Matching a Helical Minibinder to a DUF7674 Family Protein

A surface that mixes oily and charged groups poses two problems at once. A partner must cover the nonpolar side chains closely, and it must compensate any polar group that it takes away from water. The helical site considered here, on a DUF7674 family protein from Sphingobacterium, is such a surface: phenylalanines, methionines and aliphatic residues lie among aspartates, arginines and amides. The binder is a helical protein of 83 residues.

Target sequence: MKEEFLDEDYRDSITFQMGRFKRFIQQAIAKNDLNAFDVMVDFLTKNLPLVDKRVQNAVYLSFLGKLDFSENPDLKKRLGQHLGEAYTDIENYNNSPRNNRGTE

Starting binder sequence: MIEELRRLLRKLIEKAEKENNVPIAGQVPFLKIIVDDIERRAREAAGRSPDNIDEFLDERDRETLERIRALAEALEEYFKRLQ

All structures and outcomes here are computed, and no experiment supports any statement about binding. Each mutant is made from, and compared with, the template, meaning the best design so far. Swaps always refer to the binder, whose second helix supplies most of the starting interface.

1. E17Y lowers predicted affinity, and the starting design remains the template. In the binder's first helix, E17 forms a salt bridge with target R20. Tyrosine hydrogen-bonds to that arginine and lies against both it and target R23, but carries no charge. A neutral partner is probably a poor substitute for a carboxylate beside these basic residues.

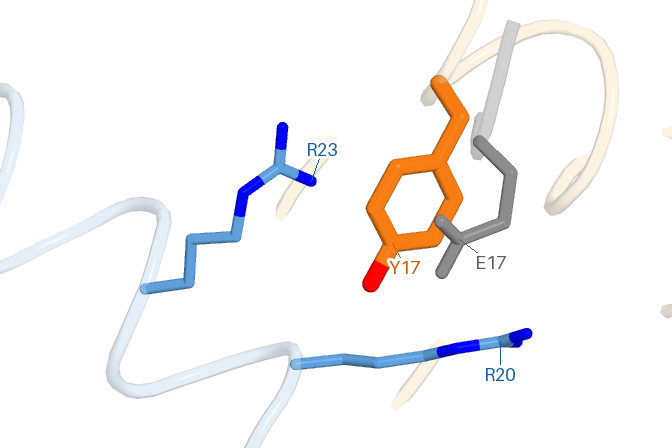
E17Y beside target R20 and R23, with the old side chain in gray, the new one in orange and target residues in blue, as in all the close-ups. Here and below, any dashes link polar atoms that lie close in one sampled model; the description keeps to bonds found in a majority of the models.

2. I34P is strongly disfavored by the calculation and is dropped. I34, in the second helix, rests against target N47 and V51; with proline there, the complex can no longer be modelled reliably. Proline lacks the amide hydrogen that a mid-helix residue needs, so it plausibly distorts the main binding helix.

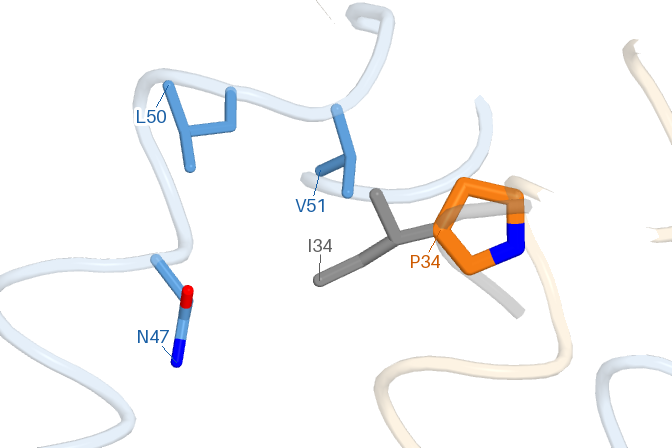
I34P with target N47, L50 and V51.

3. With D36L+T64V, predicted affinity rises, and this mutant becomes the template. D36, in the second helix, hydrogen-bonds to target S13, whereas leucine spreads across target D12, S13 and I14. In the third helix, valine keeps threonine's contact with target L50, offering a methyl in place of a hydroxyl. Binder R6 also gains a salt bridge to target D12. Both swaps put hydrocarbon beside hydrocarbon, but this comparison cannot divide the credit.

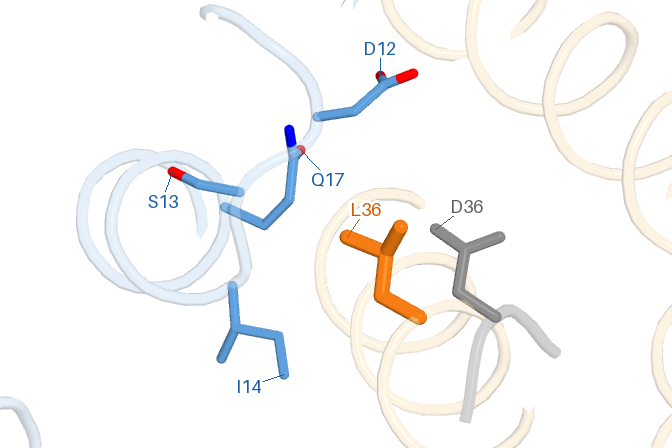
D36L with target D12, S13, I14 and Q17.

4. S49A leaves predicted affinity essentially unchanged and is not kept. The position lies in a binder loop, where neither serine nor alanine makes lasting contact with the target, so the interface has little use for the hydroxyl.

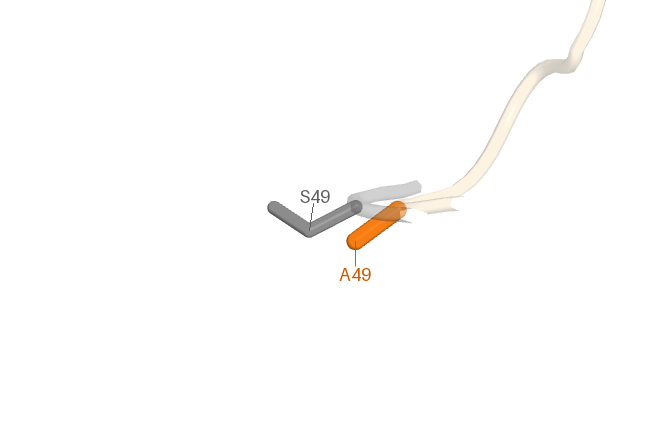
S49A, with no target residue near enough to be drawn.

5. The calculation is indifferent to K32R, and the template keeps lysine. From the second helix, either side chain forms a salt bridge with target D12, touches target Q17 and sits near the positive charge of target R20. With attraction and repulsion both preserved, the two cations appear interchangeable.

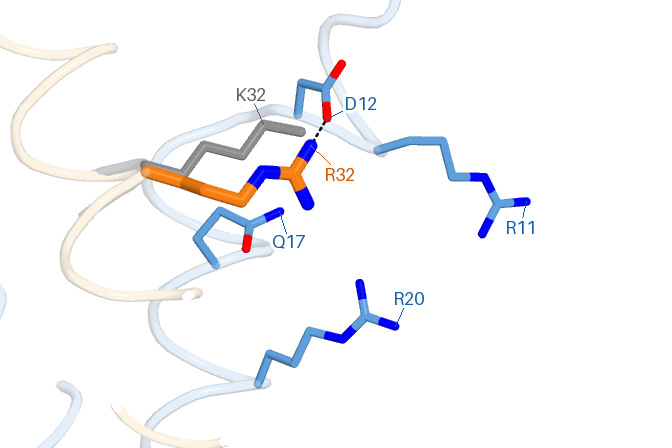
K32R with target R11, D12, Q17 and R20.

6. Predicted affinity falls with L36D, so leucine stays. The restored aspartate only grazes target D12, giving up the contacts with target S13 and I14, and the salt bridge from binder R6 to D12 disappears. Because V64 is still present, this reversal shows that leucine contributes in its own right. It probably covers the patch better while sparing target D12 a negatively charged neighbor.

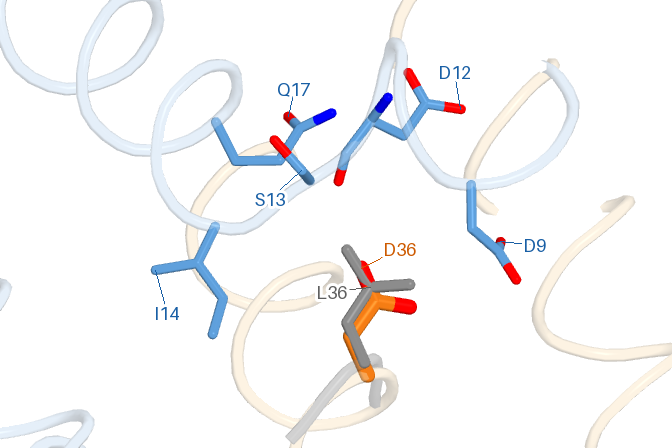
L36D with target D9, D12, S13, I14 and Q17.

7. A25L+L36Q brings a large fall in predicted affinity and is discarded. Early in the second helix, A25 fits against target F24, which the bigger leucine hardly reaches. Glutamine at 36 hydrogen-bonds to the backbone of target D12 and still touches S13, but loses I14. Binder R40 also loses its salt bridge to target D52. A poor fit at 25 and lost nonpolar contact at 36 are both plausible causes.

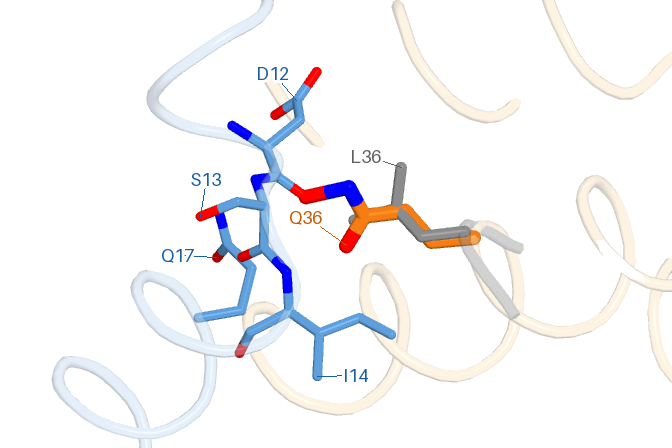
L36Q with target D12, S13, I14 and Q17.

8. F30Y+L31M is disfavored by the calculation, and the template stands. F30, in the second helix, nests among target F21, F43, L44, N47 and V59. Tyrosine keeps these neighbors except V59, while methionine at 31 touches target F43 as leucine does. Burying a hydroxyl in a mostly oily pocket may be costly, although the flexible methionine could share the blame.

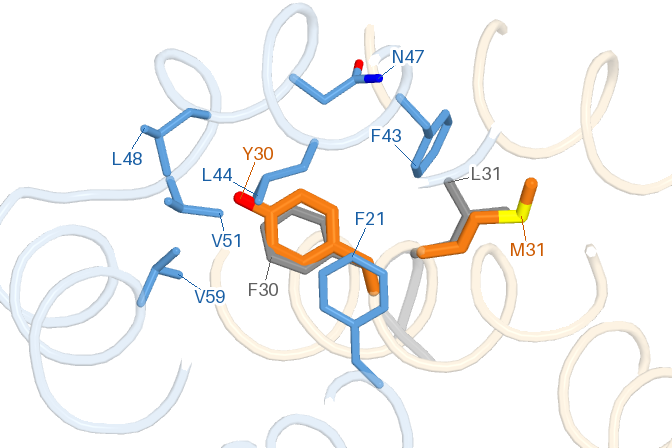
F30Y+L31M with target F21, F43, L44, N47, L48, V51 and V59.

9. With I13T, predicted affinity holds about level, and the swap is not adopted. I13, in the first helix, leans on target R20; the smaller threonine merely brushes it. That contact seems to contribute little.

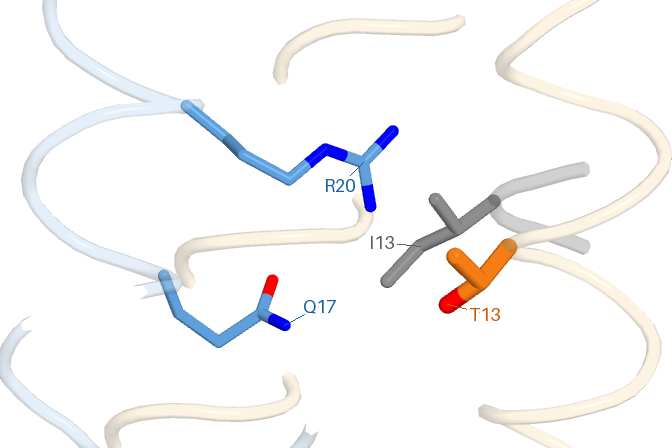
I13T with target Q17 and R20.

10. L31F reduces predicted affinity, so the template retains L31. Both side chains meet target F43, and the ring finds no additional partner. Farther along the helix, binder R41 loses touch with target D52. The local contacts do not explain the decline, but placing one aromatic ring beside another clearly guarantees nothing.

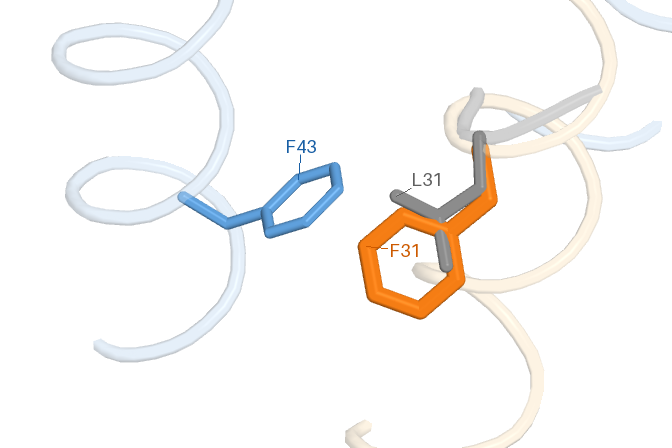
L31F beside target F43.

11. Q27R is favored by the calculation and joins L36 and V64 in the template. In the second helix, glutamine and arginine both lie against target F43, and no new salt bridge appears. Arginine offers a longer chain and a flat, cationic end, either of which can suit an aromatic ring. That is a possible explanation only, since the contact partner is unchanged.

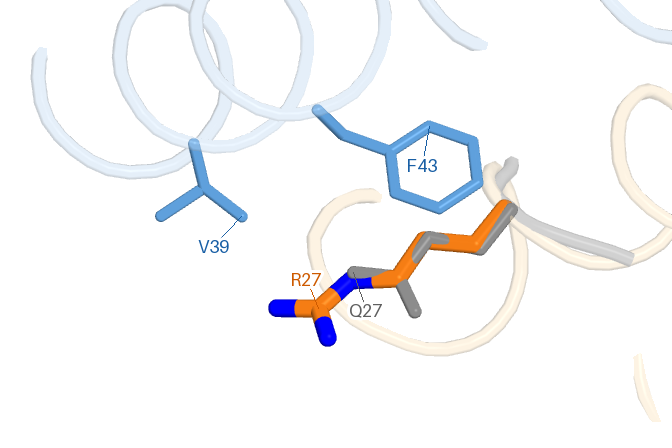
Q27R with target V39 and F43.

12. I53L makes no appreciable difference to predicted affinity and is left out. Neither isomer engages the target steadily from this binder loop, so moving the branch point changes nothing evident at the interface.

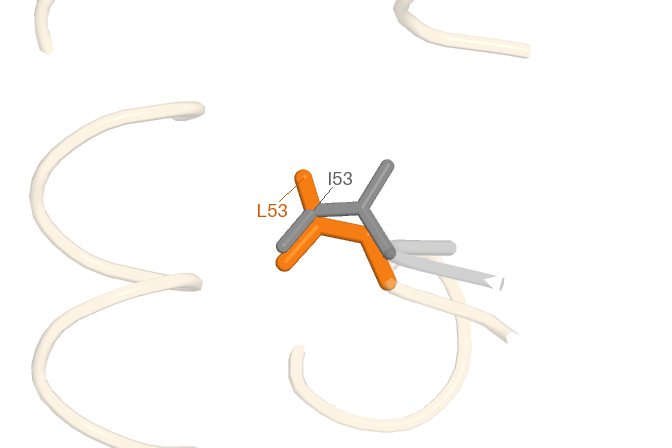
I53L, with no target residue within drawing range.

13. I34M is neutral in the calculation, and isoleucine is retained. In the current template, I34 touches target N47, L50 and V51; methionine keeps the first two. Unlike proline, it is both nonpolar and comfortable in a helix, which suggests that this position tolerates a change of shape if the backbone is undisturbed.

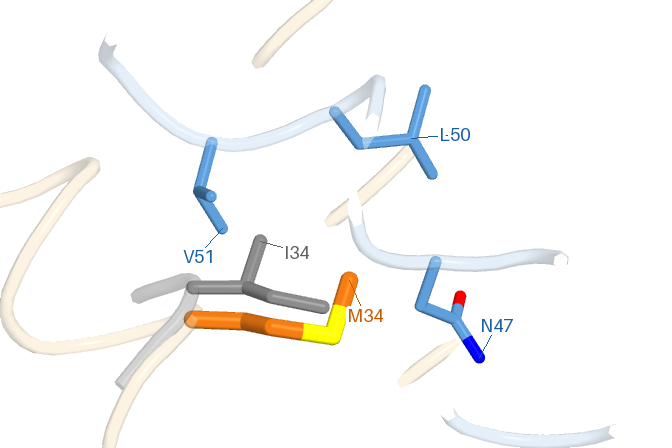
I34M with target N47, L50 and V51.

14. Predicted affinity drops sharply with G26L, which is rejected. G26, in the second helix, lies just at the edge of contact with target F21, F24 and M40. Leucine reaches target V39 and M40, but binder V22 and P23 both lose target A36, and P23 loses V39 too. The new side chain seems to act as a wedge where glycine lets the helix approach closely.

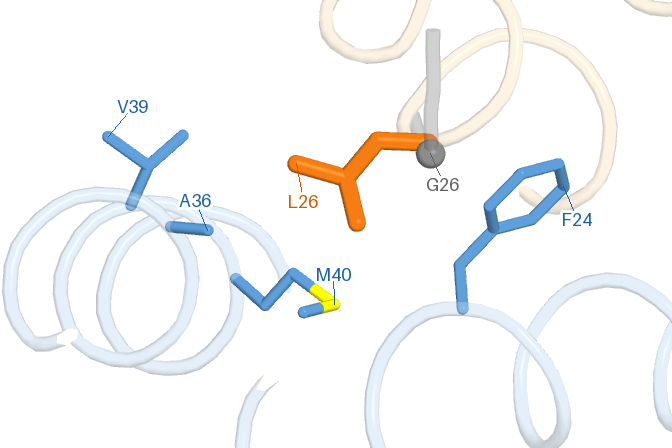
G26L with target F24, A36, V39 and M40.

15. L36F+R40K is heavily disfavored by the calculation, and neither swap is kept. Phenylalanine preserves leucine's contacts with target S13 and I14 and adds Y10. One turn along the helix, R40 forms a salt bridge with target D52 and lies against target R54 despite their shared charge; lysine holds neither partner. The salt bridges from binder K32 to target D12 and binder E44 to target R54 also vanish. Losing these ion pairs may outweigh the added contact, though either swap could be responsible.

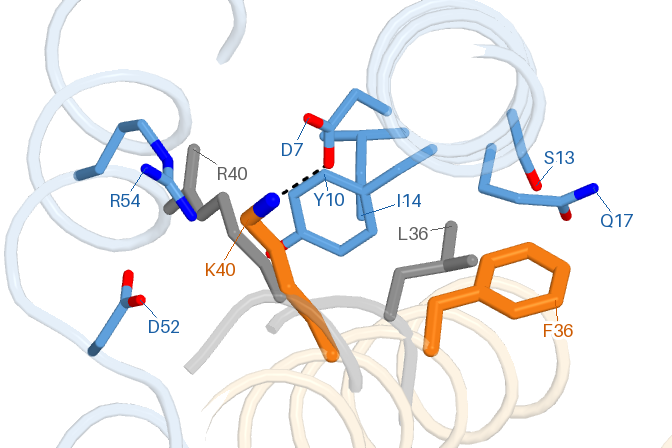
L36F+R40K with target D7, Y10, S13, I14, Q17, D52 and R54.

16. For N20H+D37F, predicted affinity falls steeply, and the template is unchanged. Binder N20 sits in a loop and only skims target Q27. D37, in the second helix, touches target V51 and V55 and hydrogen-bonds to the backbone of target D52, despite the nearby negative charge. The mutant yields no trustworthy arrangement of the two proteins. A bulky ring unable to make that hydrogen bond is the likelier cause, but the histidine is not tested alone.

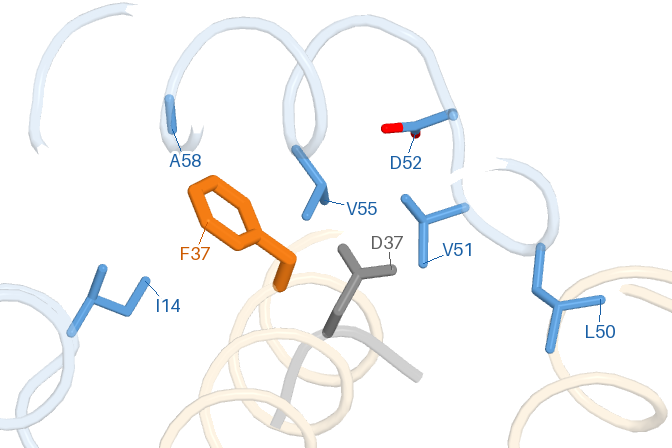
D37F with target I14, L50, V51, D52, V55 and A58.

17. R60V causes a large loss of predicted affinity and is not carried forward. From the third helix, R60 hydrogen-bonds to the backbone of target P49. Valine is short, has no side-chain donor and makes no persistent contact with the target. The arginine may tether this edge of the interface, and a β-branched replacement may also suit the helix less well.

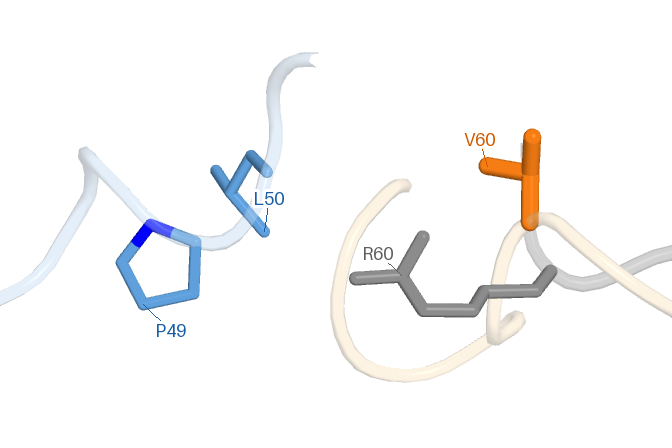
R60V with target P49 and L50.

18. P29A raises predicted affinity and enters the template. In the second helix, proline touches target Q17, R20, F21 and F24, whereas alanine touches only F21. Elsewhere, binder E17 gains target F24, R27 gains target V39 and L36 regains target D12, while a few other contacts lapse. Alanine restores a backbone amide hydrogen and may let the helix settle more comfortably, despite covering less of the target itself.

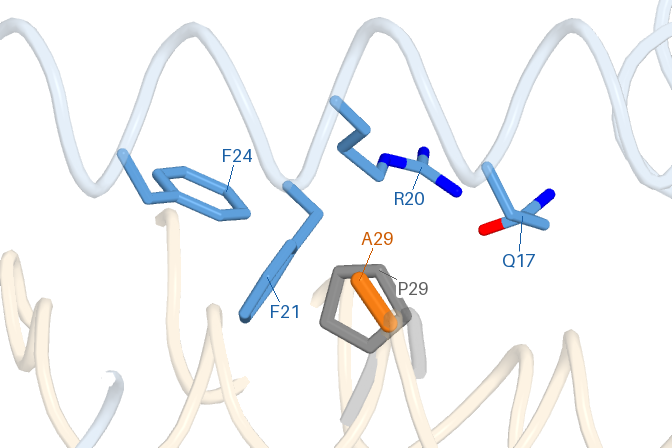
P29A with target Q17, R20, F21 and F24.

The best design overall carries Q27R+P29A+D36L+T64V. The calculation favors it greatly over the starting binder and models its interface with confidence.

Final binder sequence: MIEELRRLLRKLIEKAEKENNVPIAGRVAFLKIIVLDIERRAREAAGRSPDNIDEFLDERDREVLERIRALAEALEEYFKRLQ

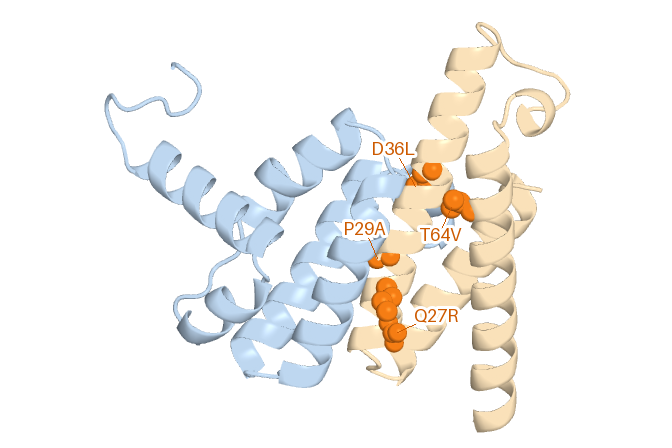
The whole final complex, with the target in pale blue, the binder in pale orange and the side chains that differ from the start as orange spheres.

The predictions favor a binder that lays a regular, closely fitting helix across this target's nonpolar surface. At its center, binder F30 sits among target F21, F43, L44 and N47, with L31 and R27 also against F43. Position 26 does far better with glycine than leucine, and position 29 better with alanine than proline. Position 34 accepts isoleucine or methionine beside target N47 and L50. Leucine is preferred to aspartate at 36, over target S13 and I14. Binder V64 covers target L50, though its separate value is unknown.

Around this core, the calculation favors polar side chains with specific partners: an acid at binder 17 for target R20 and an arginine at 60 for the backbone of target P49. Lysine or arginine serves at 32, opposite target D12. Binder D37 and R40, which engage target D52, are prudent to keep, as is the small A25, although each was changed only within a pair of swaps. Binder positions 13, 49 and 53 tolerate the swaps tried. The changes to avoid are proline within the binding helix, bulk at 26, an aromatic ring at 31, and the surrender of a well-placed salt bridge or backbone hydrogen bond for the sake of more hydrocarbon.